Target, tRNA 2-thiouridine synthesizing protein B from Methanosarcinaceae: MIMSKVHQKKRSYENGGILKDVFLLTKSPDHVRTRLCWRLITQSENVVLYLTGDGVYNLLCPSVQKLPPKKILVCKEDQKARGVQIEGIVITLIDFYDRMIEDIMDEKNKVYVF

Starting binder, an antibody Fv with its VH and VL chains: VH: QVQLQQWGAGLLKPSETLSLTCAVYGGSISGYLWSWIRQPPGKGLEWIGEIHTNGYPSYNPSLKSRVTISVDTSKNQFSLKLSSVTAADTAVYYCARTRQLDDYLVTDNWGQGTLVTVSS VL: DVVMTQSPLSLPVTPGEPASISCRSSQSLLRSSSLTYLDWYLQKPGQSPQLLIYLISKRFSGVPDRFSGSGSGTDFTLKISRVEAEDVGVYYCMQKGEDLSTFGQGTKVEIK

Co-folded model of the target and the binder:
Amino acid sequence: MIMSKVHQKKRSYENGGILKDVFLLTKSPDHVRTRLCWRLITQSENVVLYLTGDGVYNLLCPSVQKLPPKKILVCKEDQKARGVQIEGIVITLIDFYDRMIEDIMDEKNKVYVF
Amino acid sequence: QVQLQQWGAGLLKPSETLSLTCAVYGGSISGYLWSWIRQPPGKGLEWIGEIHTNGYPSYNPSLKSRVTISVDTSKNQFSLKLSSVTAADTAVYYCARTRQLDDYLVTDNWGQGTLVTVSS
Amino acid sequence: DVVMTQSPLSLPVTPGEPASISCRSSQSLLRSSSLTYLDWYLQKPGQSPQLLIYLISKRFSGVPDRFSGSGSGTDFTLKISRVEAEDVGVYYCMQKGEDLSTFGQGTKVEIK
Repeated sequence: MIMSKVHQKKRSYENGGILKDVFLLTKSPDHVRTRLCWRLITQSENVVLYLTGDGVYNLLCPSVQKLPPKKILVCKEDQKARGVQIEGIVITLIDFYDRMIEDIMDEKNKVYVF
Repeated sequence: QVQLQQWGAGLLKPSETLSLTCAVYGGSISGYLWSWIRQPPGKGLEWIGEIHTNGYPSYNPSLKSRVTISVDTSKNQFSLKLSSVTAADTAVYYCARTRQLDDYLVTDNWGQGTLVTVSS
Repeated sequence: DVVMTQSPLSLPVTPGEPASISCRSSQSLLRSSSLTYLDWYLQKPGQSPQLLIYLISKRFSGVPDRFSGSGSGTDFTLKISRVEAEDVGVYYCMQKGEDLSTFGQGTKVEIK
């Protein structure tokens, strides 16, 4: 079981290489940690959400409407493996893991893993 | 097969609010990004902003204080309002659709354009 | 803010000859080595813009293979291998960011 880092810190608001709240969600929609993830997302002003593993099932839930589609990044392999299809915009990246690692390793970002 | 048709008042006085509507035919408005772009006469293209049907807009910072983009899913339409216009806002205004192609976003459908003139 | 700068701004061409348009961004468009949202549009006289190239080098449906795109980082190029009369118009590069999209100033291609 992956330990979650819960962080209720007031965000500093700076532009131009600005702080991001990076959310990595690996749990299915019915997981208790998934509800916590979405609750923290609603308290954040500059969000990027990475969906991997069973986290891709969240695409089928109304919760994804809480974010602009450009702020939700999806692992294409995990999405295909689970047969998750939606109409409209689903951003999957050729360099998904490279981008995820860059955001996680950026010292200015706050990272939340679920 | 998706077609965009746009309309709105073409002549404004300074300080008025520009209001344009774009209707989507041959497809649903839901699940895409919808953009406004403008082009002053004889000049280049300027991106104004975009909105997803879930109601999250993004705006060009140079216009953000004056611009509102809205979507009306029941009418299959989206709109642009630009407040406090001046002669510098005279332009042809385009609506456009951004959709996913493969793993990328493309802006592939554009409306016919609407000339809006702001009298000096 | 990402500024897109095109060169040249005016490009008179002779039909049958190649043409090349440069687009430079004020910041790298790459977060990593593989993916940049950089598109090219053509606006023919009296028409709305039309998509030619997306993702630096991918031709949109129906675009002739005489059009090609290349580049990385901050420097991008659109090439027309043999210009035809129907290729006249203004060419724009555009970057698509997470929160902001910006166009270059345009390159007017016209027949000499």

Residues are numbered sequentially along each chain. All structures and binding effects described here are computed estimates, and none has been tested at the bench.

The site on the target is rich in charge. Lys66, Lys70, Lys71, Lys76 and Arg99 supply positive charge, while Asp95, Asp98, Glu102 and Asp103 supply negative charge. Between them lie greasier residues, including Pro68, Pro69, Ile89 and the strand from Val90 to Ile94. A flexible stretch from Arg11 to Ile18 lies at the edge.

In the starting model, VH covers the lysines and the strand: VH Glu50 pairs with target Lys70, VH Asp103 pairs with target Lys76, and VH Leu33 rests against target Lys70 and Ile89. VL covers the acidic helix and Arg99. Each candidate below is compared with the template, meaning the leading design at that point.

## Trial 1: edits at VH 52, VH 103, VL 32 and VL 101

The candidate carries methionine in place of VH His52, phenylalanine in place of VH Asp103, isoleucine in place of VL Ser32 and arginine in place of VL Ser101. The combination is predicted to be strongly deleterious, so the template stays as it is.

In the template, VH His52 touches target Pro69, and VL Ser32 lies against target Glu102. VH Asp103 does more: it forms a salt bridge with target Lys76, hydrogen-bonds to target Thr92 and packs against both. VL Ser101 has no steady contact. The candidate's modelled pose is too uncertain to read new contacts from. Phenylalanine cannot supply the negative charge that faced Lys76, which may contribute, but with four edits made together none can be singled out.

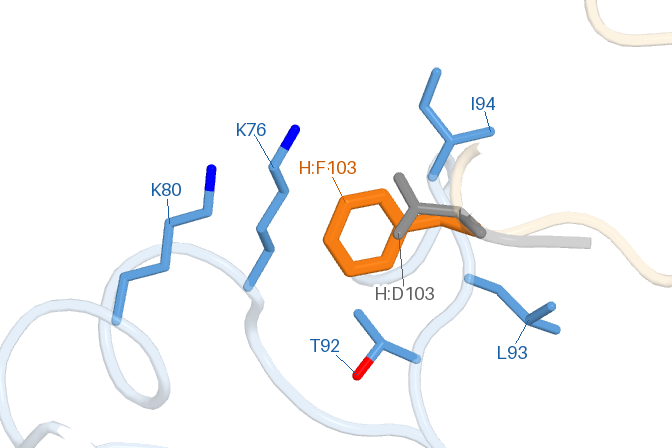
Phenylalanine in place of VH Asp103, with the old side chain in gray, the new one in orange and target residues Lys76, Lys80, Thr92, Leu93 and Ile94 in blue. In every panel, a dashed line is a polar contact in that particular model; the text goes by what most predictions agree on, which may be fewer bonds.

## Trial 2: an edit at VH 101

Here the single edit is histidine in place of VH Leu101. The modelled interface improves, and this candidate becomes the template.

Neither the leucine nor the histidine holds a steady contact with the target, so the changes appear elsewhere. VH Tyr32 now packs on target Gly88, the VH Tyr56 side chain hydrogen-bonds to the backbone of target Gln65, and VH Gln100 hydrogen-bonds to target Thr92. Against that, VH Tyr56 no longer packs on target Lys66, and VL Asp99 loses its salt bridge with target Lys71. This mixed exchange does not clearly explain the gain.

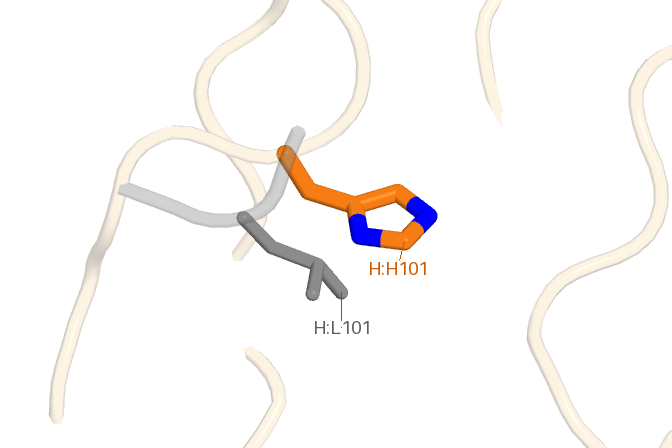
Histidine in place of VH Leu101, with no target residue close enough to be drawn.

## Trial 3: an edit at VL 100

The next candidate has threonine in place of VL Leu100. The predicted effect is neutral, and the template does not change.

This position has no steady target contact with either side chain. Around it, VL Asp99 regains its salt bridge with target Lys71. Three contacts disappear: VH Tyr32 on target Gly88, the VH Gln100 hydrogen bond to the backbone of target Val90, and the VL Ser32 hydrogen bond to target Glu102. Perhaps these gains and losses offset one another.

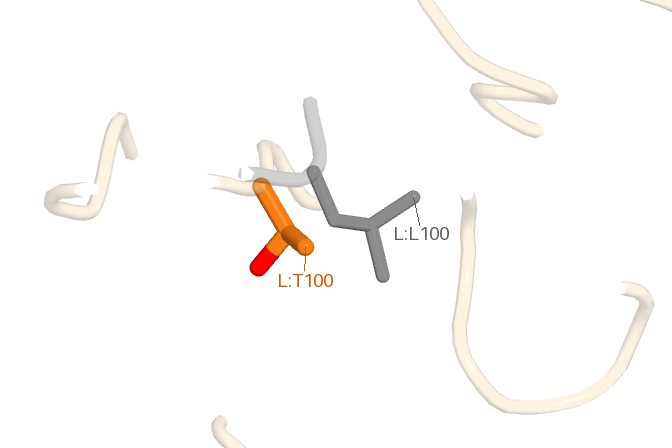
Threonine in place of VL Leu100, with no target residue close enough to be drawn.

## Trial 4: an edit at VL 30

Valine in place of VL Leu30 is the only edit. It too is predicted to be neutral, leaving the template in place.

The edit swaps one hydrophobic side chain for a smaller one at a position without steady target contact, which plausibly accounts for the small effect. Nearby, the backbone of VL Glu98 gains a hydrogen bond to target Lys70, while VH Tyr32 leaves target Gly88 and VL Ser32 loses its hydrogen bond to target Glu102.

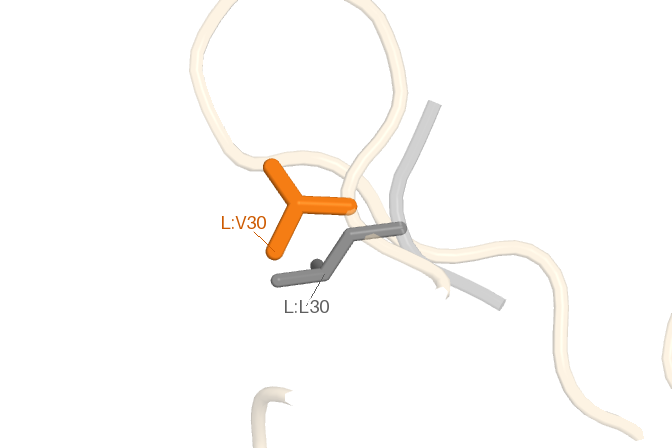
Valine in place of VL Leu30, with no target residue close enough to be drawn.

## Trial 5: an edit at VH 50

This candidate has leucine in place of VH Glu50. It is expected to be a much weaker binder, and the template is kept.

VH Glu50 forms a salt bridge with target Lys70. Leucine has no charge and cannot replace that pairing, which is the likeliest reason for the drop. The candidate's pose is not reliable enough to show what leucine would touch instead. Because this edit stands alone, the loss can be assigned to position 50.

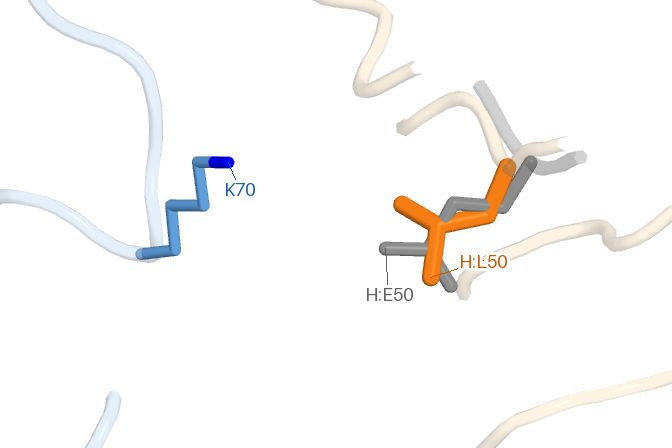
Leucine in place of VH Glu50, with target residue Lys70.

## Trial 6: an edit at VH 33

Serine in place of VH Leu33 is tested by itself. The modelled interface deteriorates badly, so the edit is not carried forward.

In the template, VH Leu33 packs against target Ile89, a contact between two hydrophobic side chains. Serine is smaller and polar, so it probably gives up much of that contact. Again, the model offers no dependable pose for the candidate, and the new surroundings of position 33 remain unknown.

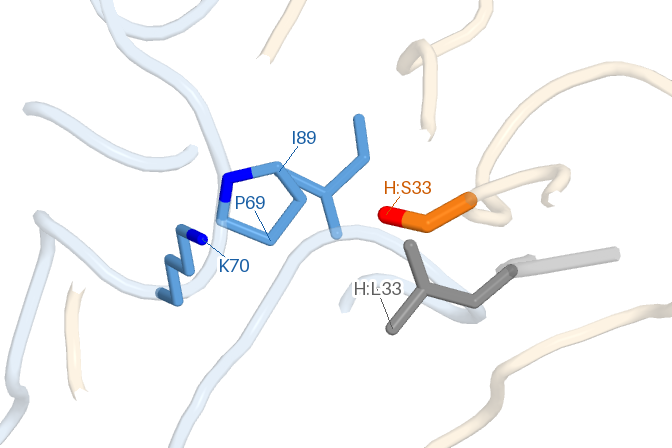
Serine in place of VH Leu33, with target residues Pro69, Lys70 and Ile89.

## Trial 7: an edit at VL 33

The edit is lysine in place of VL Ser33. The predicted effect is neutral, and the template stands.

VL Ser33 only grazes target Asp98. Lysine gains more on paper: it packs on target Glu102, and its backbone hydrogen-bonds to the same residue. Elsewhere, VH Tyr32 loses its contact with target Gly88. Placing a positive residue beside an acidic one sounds favorable, yet no salt bridge forms in the model, which may be why the extra contact brings no predicted benefit.

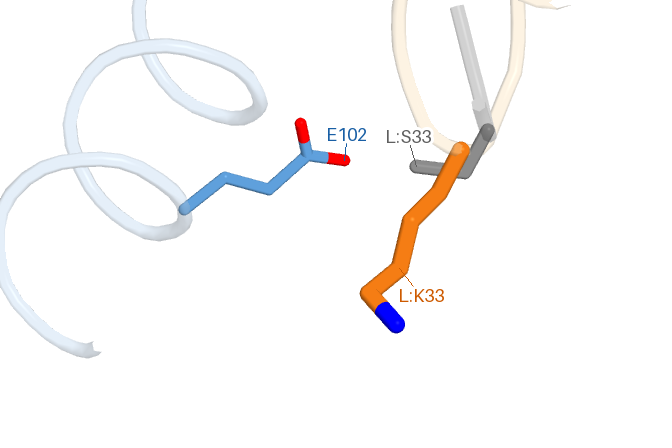
Lysine in place of VL Ser33, with target residue Glu102.

## Trial 8: an edit at VL 58

Arginine in place of VL Lys58 comes next. This edit is predicted to be neutral as well, and the template remains.

Lysine has no steady contact here, and arginine comes only marginally close to target Ile94. The positive charge is preserved, which fits the lack of effect. Nearby, the hydrogen bond of VL Ser32 moves from target Glu102 to target Asp95, and VL Leu35 stops packing on target Ile94.

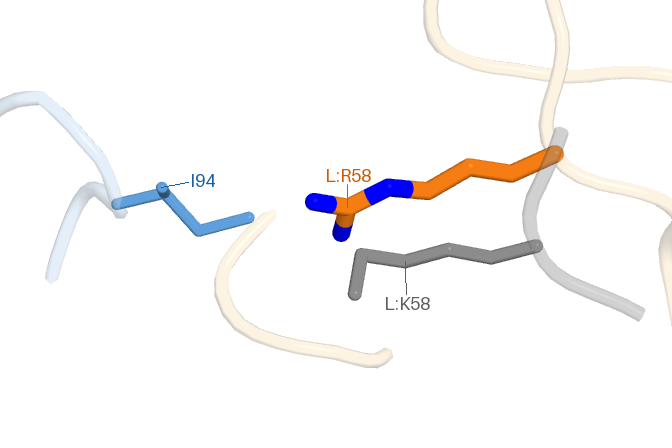
Arginine in place of VL Lys58, with target residue Ile94.

## Trial 9: edits at VH 56, VH 99, VH 103 and VL 31

Four edits arrive together: glutamine in place of VH Tyr56, tyrosine in place of VH Arg99, asparagine in place of VH Asp103 and histidine in place of VL Arg31. The candidate is expected to be a far weaker binder, and the template is retained.

VH Tyr56 packs on target Leu67 and Pro68, and its side chain hydrogen-bonds to the backbone of target Gln65 and Lys66. VH Asp103 holds its salt bridge with target Lys76, along with contacts to Thr92, Leu93 and Ile94. VH Arg99 merely skims target Ile89, and VL Arg31 sits near the like-charged target Arg99. No trustworthy pose shows what replaces these contacts. Asparagine is close to aspartate in size but lacks its charge, a plausible part of the loss, though the four edits cannot be separated.

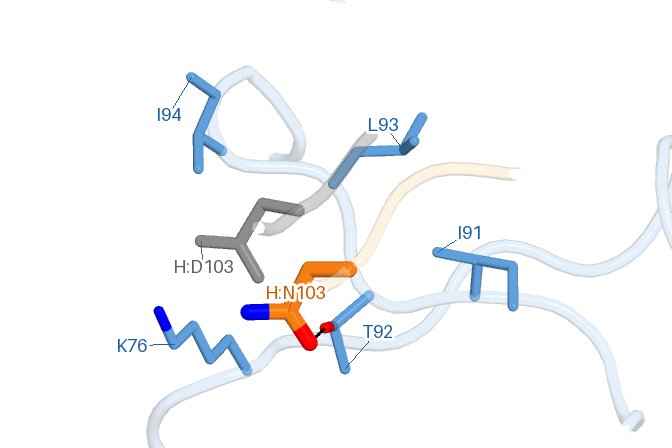
Asparagine in place of VH Asp103, with target residues Lys76, Ile91, Thr92, Leu93 and Ile94.

## Trial 10: an edit at VL 98

The single edit is aspartate in place of VL Glu98. The modelled interface improves by a large margin, and the candidate becomes the new template.

VL Glu98 makes only marginal contact with target Lys70 and Lys71. VL Asp98 instead forms salt bridges with target Lys20 and Arg99, packs on target Asn15 and makes a backbone hydrogen bond to target Tyr13. It also comes near the like-charged target Asp103, an apparent cost. The two side chains carry the same charge and differ in length, so the shorter one probably suits this new arrangement better.

Other contacts shift too. VH Tyr56 packs on target Lys66 again, while its side-chain hydrogen bond to the backbone of target Gln65 goes. The side chains of VH Gln100 and VL Gln27 gain hydrogen bonds to the backbone of target Thr92 and Glu14, respectively. VH Gly31 loses a backbone-to-backbone hydrogen bond with target Ile89, and VH Tyr32 leaves target Gly88.

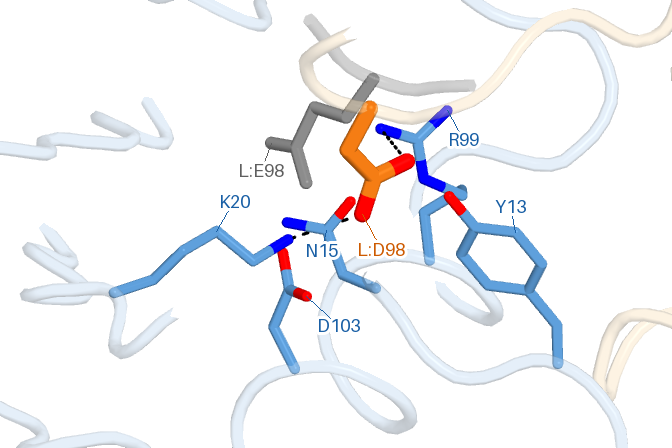
Aspartate in place of VL Glu98, with the old binder laid onto the new pose and target residues Tyr13, Asn15, Lys20, Arg99 and Asp103.

## Trial 11: edits at VH 33, VH 56, VL 30 and VL 98

This candidate combines arginine in place of VH Leu33, leucine in place of VH Tyr56, glutamine in place of VL Leu30 and leucine in place of VL Asp98. Together they are predicted to be strongly deleterious, and the template holds.

The edits fall on VH Leu33 against target Ile89, VH Tyr56 against target Lys66, Leu67 and Pro68, and VL Leu30, whose backbone hydrogen-bonds to that of target Tyr13. The fourth removes VL Asp98 and its salt bridges with target Lys20 and Arg99. Leucine cannot form those charge pairs, which may matter, but the individual effects are not isolated, and the candidate's pose is too doubtful to interpret.

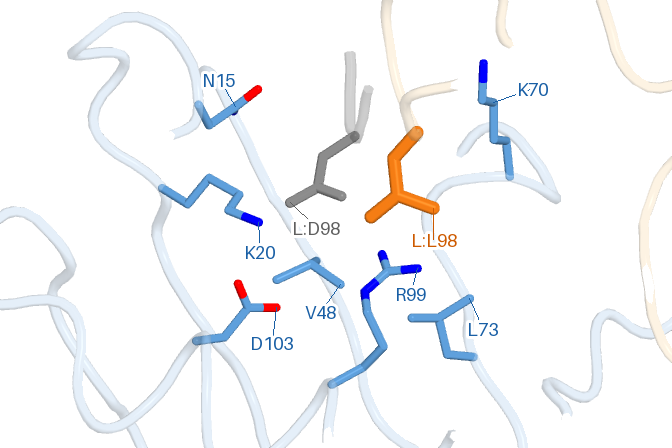
Leucine in place of VL Asp98, with the variant laid onto the earlier design's pose and target residues Asn15, Lys20, Val48, Lys70, Leu73, Arg99 and Asp103.

## Trial 12: a second single edit at VH 33

Tyrosine in place of VH Leu33 is the lone edit. The predicted effect is strongly negative, so leucine stays in the template.

This time the new contacts can be read, and they look attractive. VH Tyr33 packs on target Pro69, Lys70 and Ile89, and its side chain hydrogen-bonds to the backbone of target Lys70. VH Tyr56 also regains its hydrogen bond to the backbone of target Gln65. VL Asp98 moves out of range of like-charged target Asp103, but VL Asp99 loses a hydrogen bond to target Asn15. These contacts do not explain the size of the loss. A longer contact list is not, by itself, a better interface.

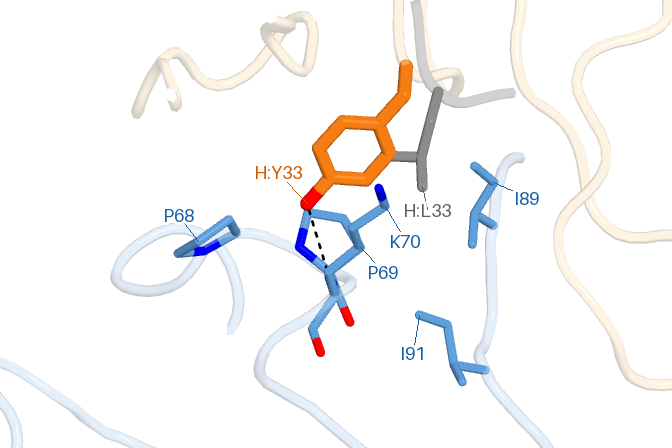
Tyrosine in place of VH Leu33, with target residues Pro68, Pro69, Lys70, Ile89 and Ile91.

## Trial 13: edits at VH 52, VH 56, VH 103 and VL 37

The set is tryptophan in place of VH His52, lysine in place of VH Tyr56, asparagine in place of VH Asp103 and glutamate in place of VL Tyr37. The modelled interface deteriorates severely, and the template is unchanged.

VH His52 packs on target Pro69 and Ile89, and its side chain hydrogen-bonds to the backbone of Ile89. VH Tyr56 covers target Lys66, Leu67 and Pro68, while VH Asp103 pairs with target Lys76. VL Tyr37 packs on and hydrogen-bonds to target Asp95 and Arg99. The new pose is not dependable. Lysine at VH 56 could bring positive charge close to target Lys66, one possible penalty among four inseparable edits.

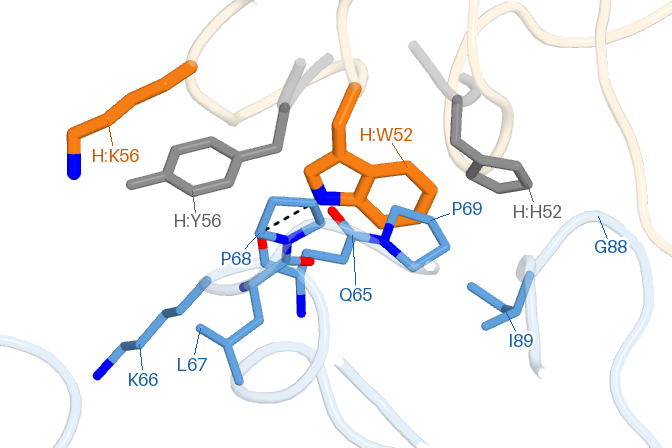
Tryptophan in place of VH His52 and lysine in place of VH Tyr56, with target residues Gln65, Lys66, Leu67, Pro68, Pro69, Gly88 and Ile89.

## Trial 14: edits at VH 54, VH 99, VH 103 and VL 96

The candidate has glycine in place of VH Asn54, phenylalanine in place of VH Arg99, glutamate in place of VH Asp103 and methionine in place of VL Lys96. As a group, these edits are predicted to be beneficial, and all four enter the template.

VH Glu103 keeps the salt bridge with target Lys76, the packing on Leu93 and Ile94, and the backbone-to-backbone hydrogen bond with Ile94. It gives up the hydrogen bond to target Thr92. Retaining the negative charge probably helps preserve this part of the interface. Glycine at VH 54 trims already marginal contacts, and positions VH 99 and VL 96 have no steady target contact before or after. VL Asp98 gains a backbone hydrogen bond to target Asn15, while VL Gln27 loses its bond to the backbone of Glu14. The contacts do not reveal which edit drives the gain.

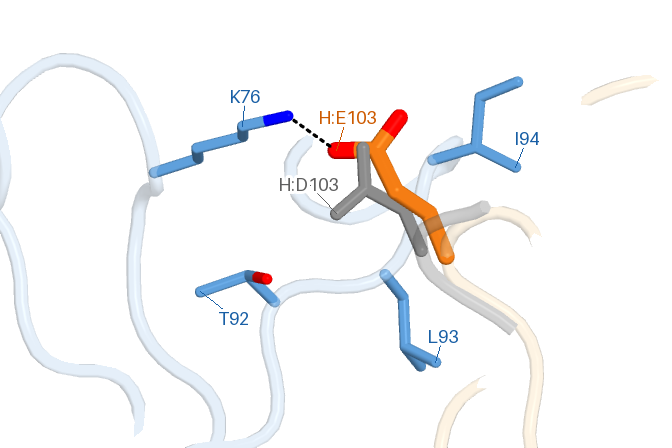
Glutamate in place of VH Asp103, with target residues Lys76, Thr92, Leu93 and Ile94.

## The final design

The template after this trial is the overall best design, and it is predicted to be a much stronger binder than the starting Fv. It carries six edits: VH Gly54, Phe99, His101 and Glu103, and VL Met96 and Asp98.

Final binder, VH and VL: VH: QVQLQQWGAGLLKPSETLSLTCAVYGGSISGYLWSWIRQPPGKGLEWIGEIHTGGYPSYNPSLKSRVTISVDTSKNQFSLKLSSVTAADTAVYYCARTFQHDEYLVTDNWGQGTLVTVSS VL: DVVMTQSPLSLPVTPGEPASISCRSSQSLLRSSSLTYLDWYLQKPGQSPQLLIYLISKRFSGVPDRFSGSGSGTDFTLKISRVEAEDVGVYYCMQMGDDLSTFGQGTKVEIK

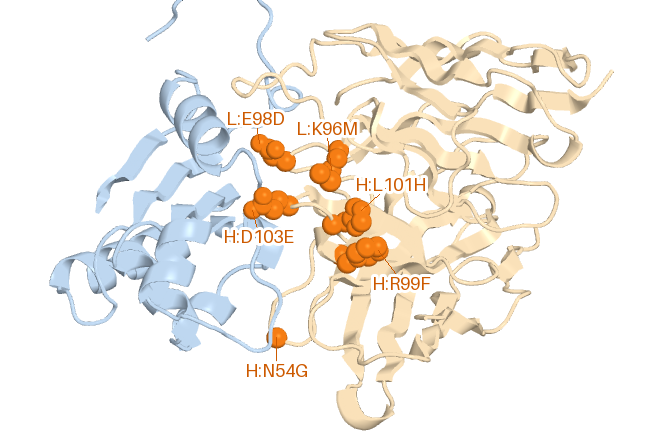
The whole final complex, with the target in pale blue, the binder in pale orange and the side chains that differ from the start as orange spheres.

## What this target wants from a binder

The predictions favor acidic side chains placed against the target's positive residues. The clearest cases are VH Glu50 facing target Lys70, where leucine alone is costly, and VL Asp98 facing target Lys20 and Arg99, where aspartate alone far outperforms glutamate. Charge is therefore not enough; side-chain length matters too. At VH 103, facing target Lys76, both aspartate and glutamate appear in favorable designs, while phenylalanine and asparagine appear only in poor combinations. That pattern supports an acid there, but no single edit proves it.

VH 33 favors leucine beside target Ile89. Serine and tyrosine each fail alone in the predictions, so neither a small polar residue nor a larger aromatic one is a good substitute. Keeping VH His52, VH Tyr56 and VL Tyr37 is also prudent, since they make several contacts and their replacements occur only in poor combinations; their separate importance remains untested.

VL 30, 33, 58 and 100 tolerate the single edits tried, making them lower-priority places to seek gains. VH 101 shows that an edit without direct contact can still help, for reasons the model leaves open. Above all, the predictions advise against removing the acids that face target lysines, disturbing VH Leu33, or judging a candidate by its number of contacts alone.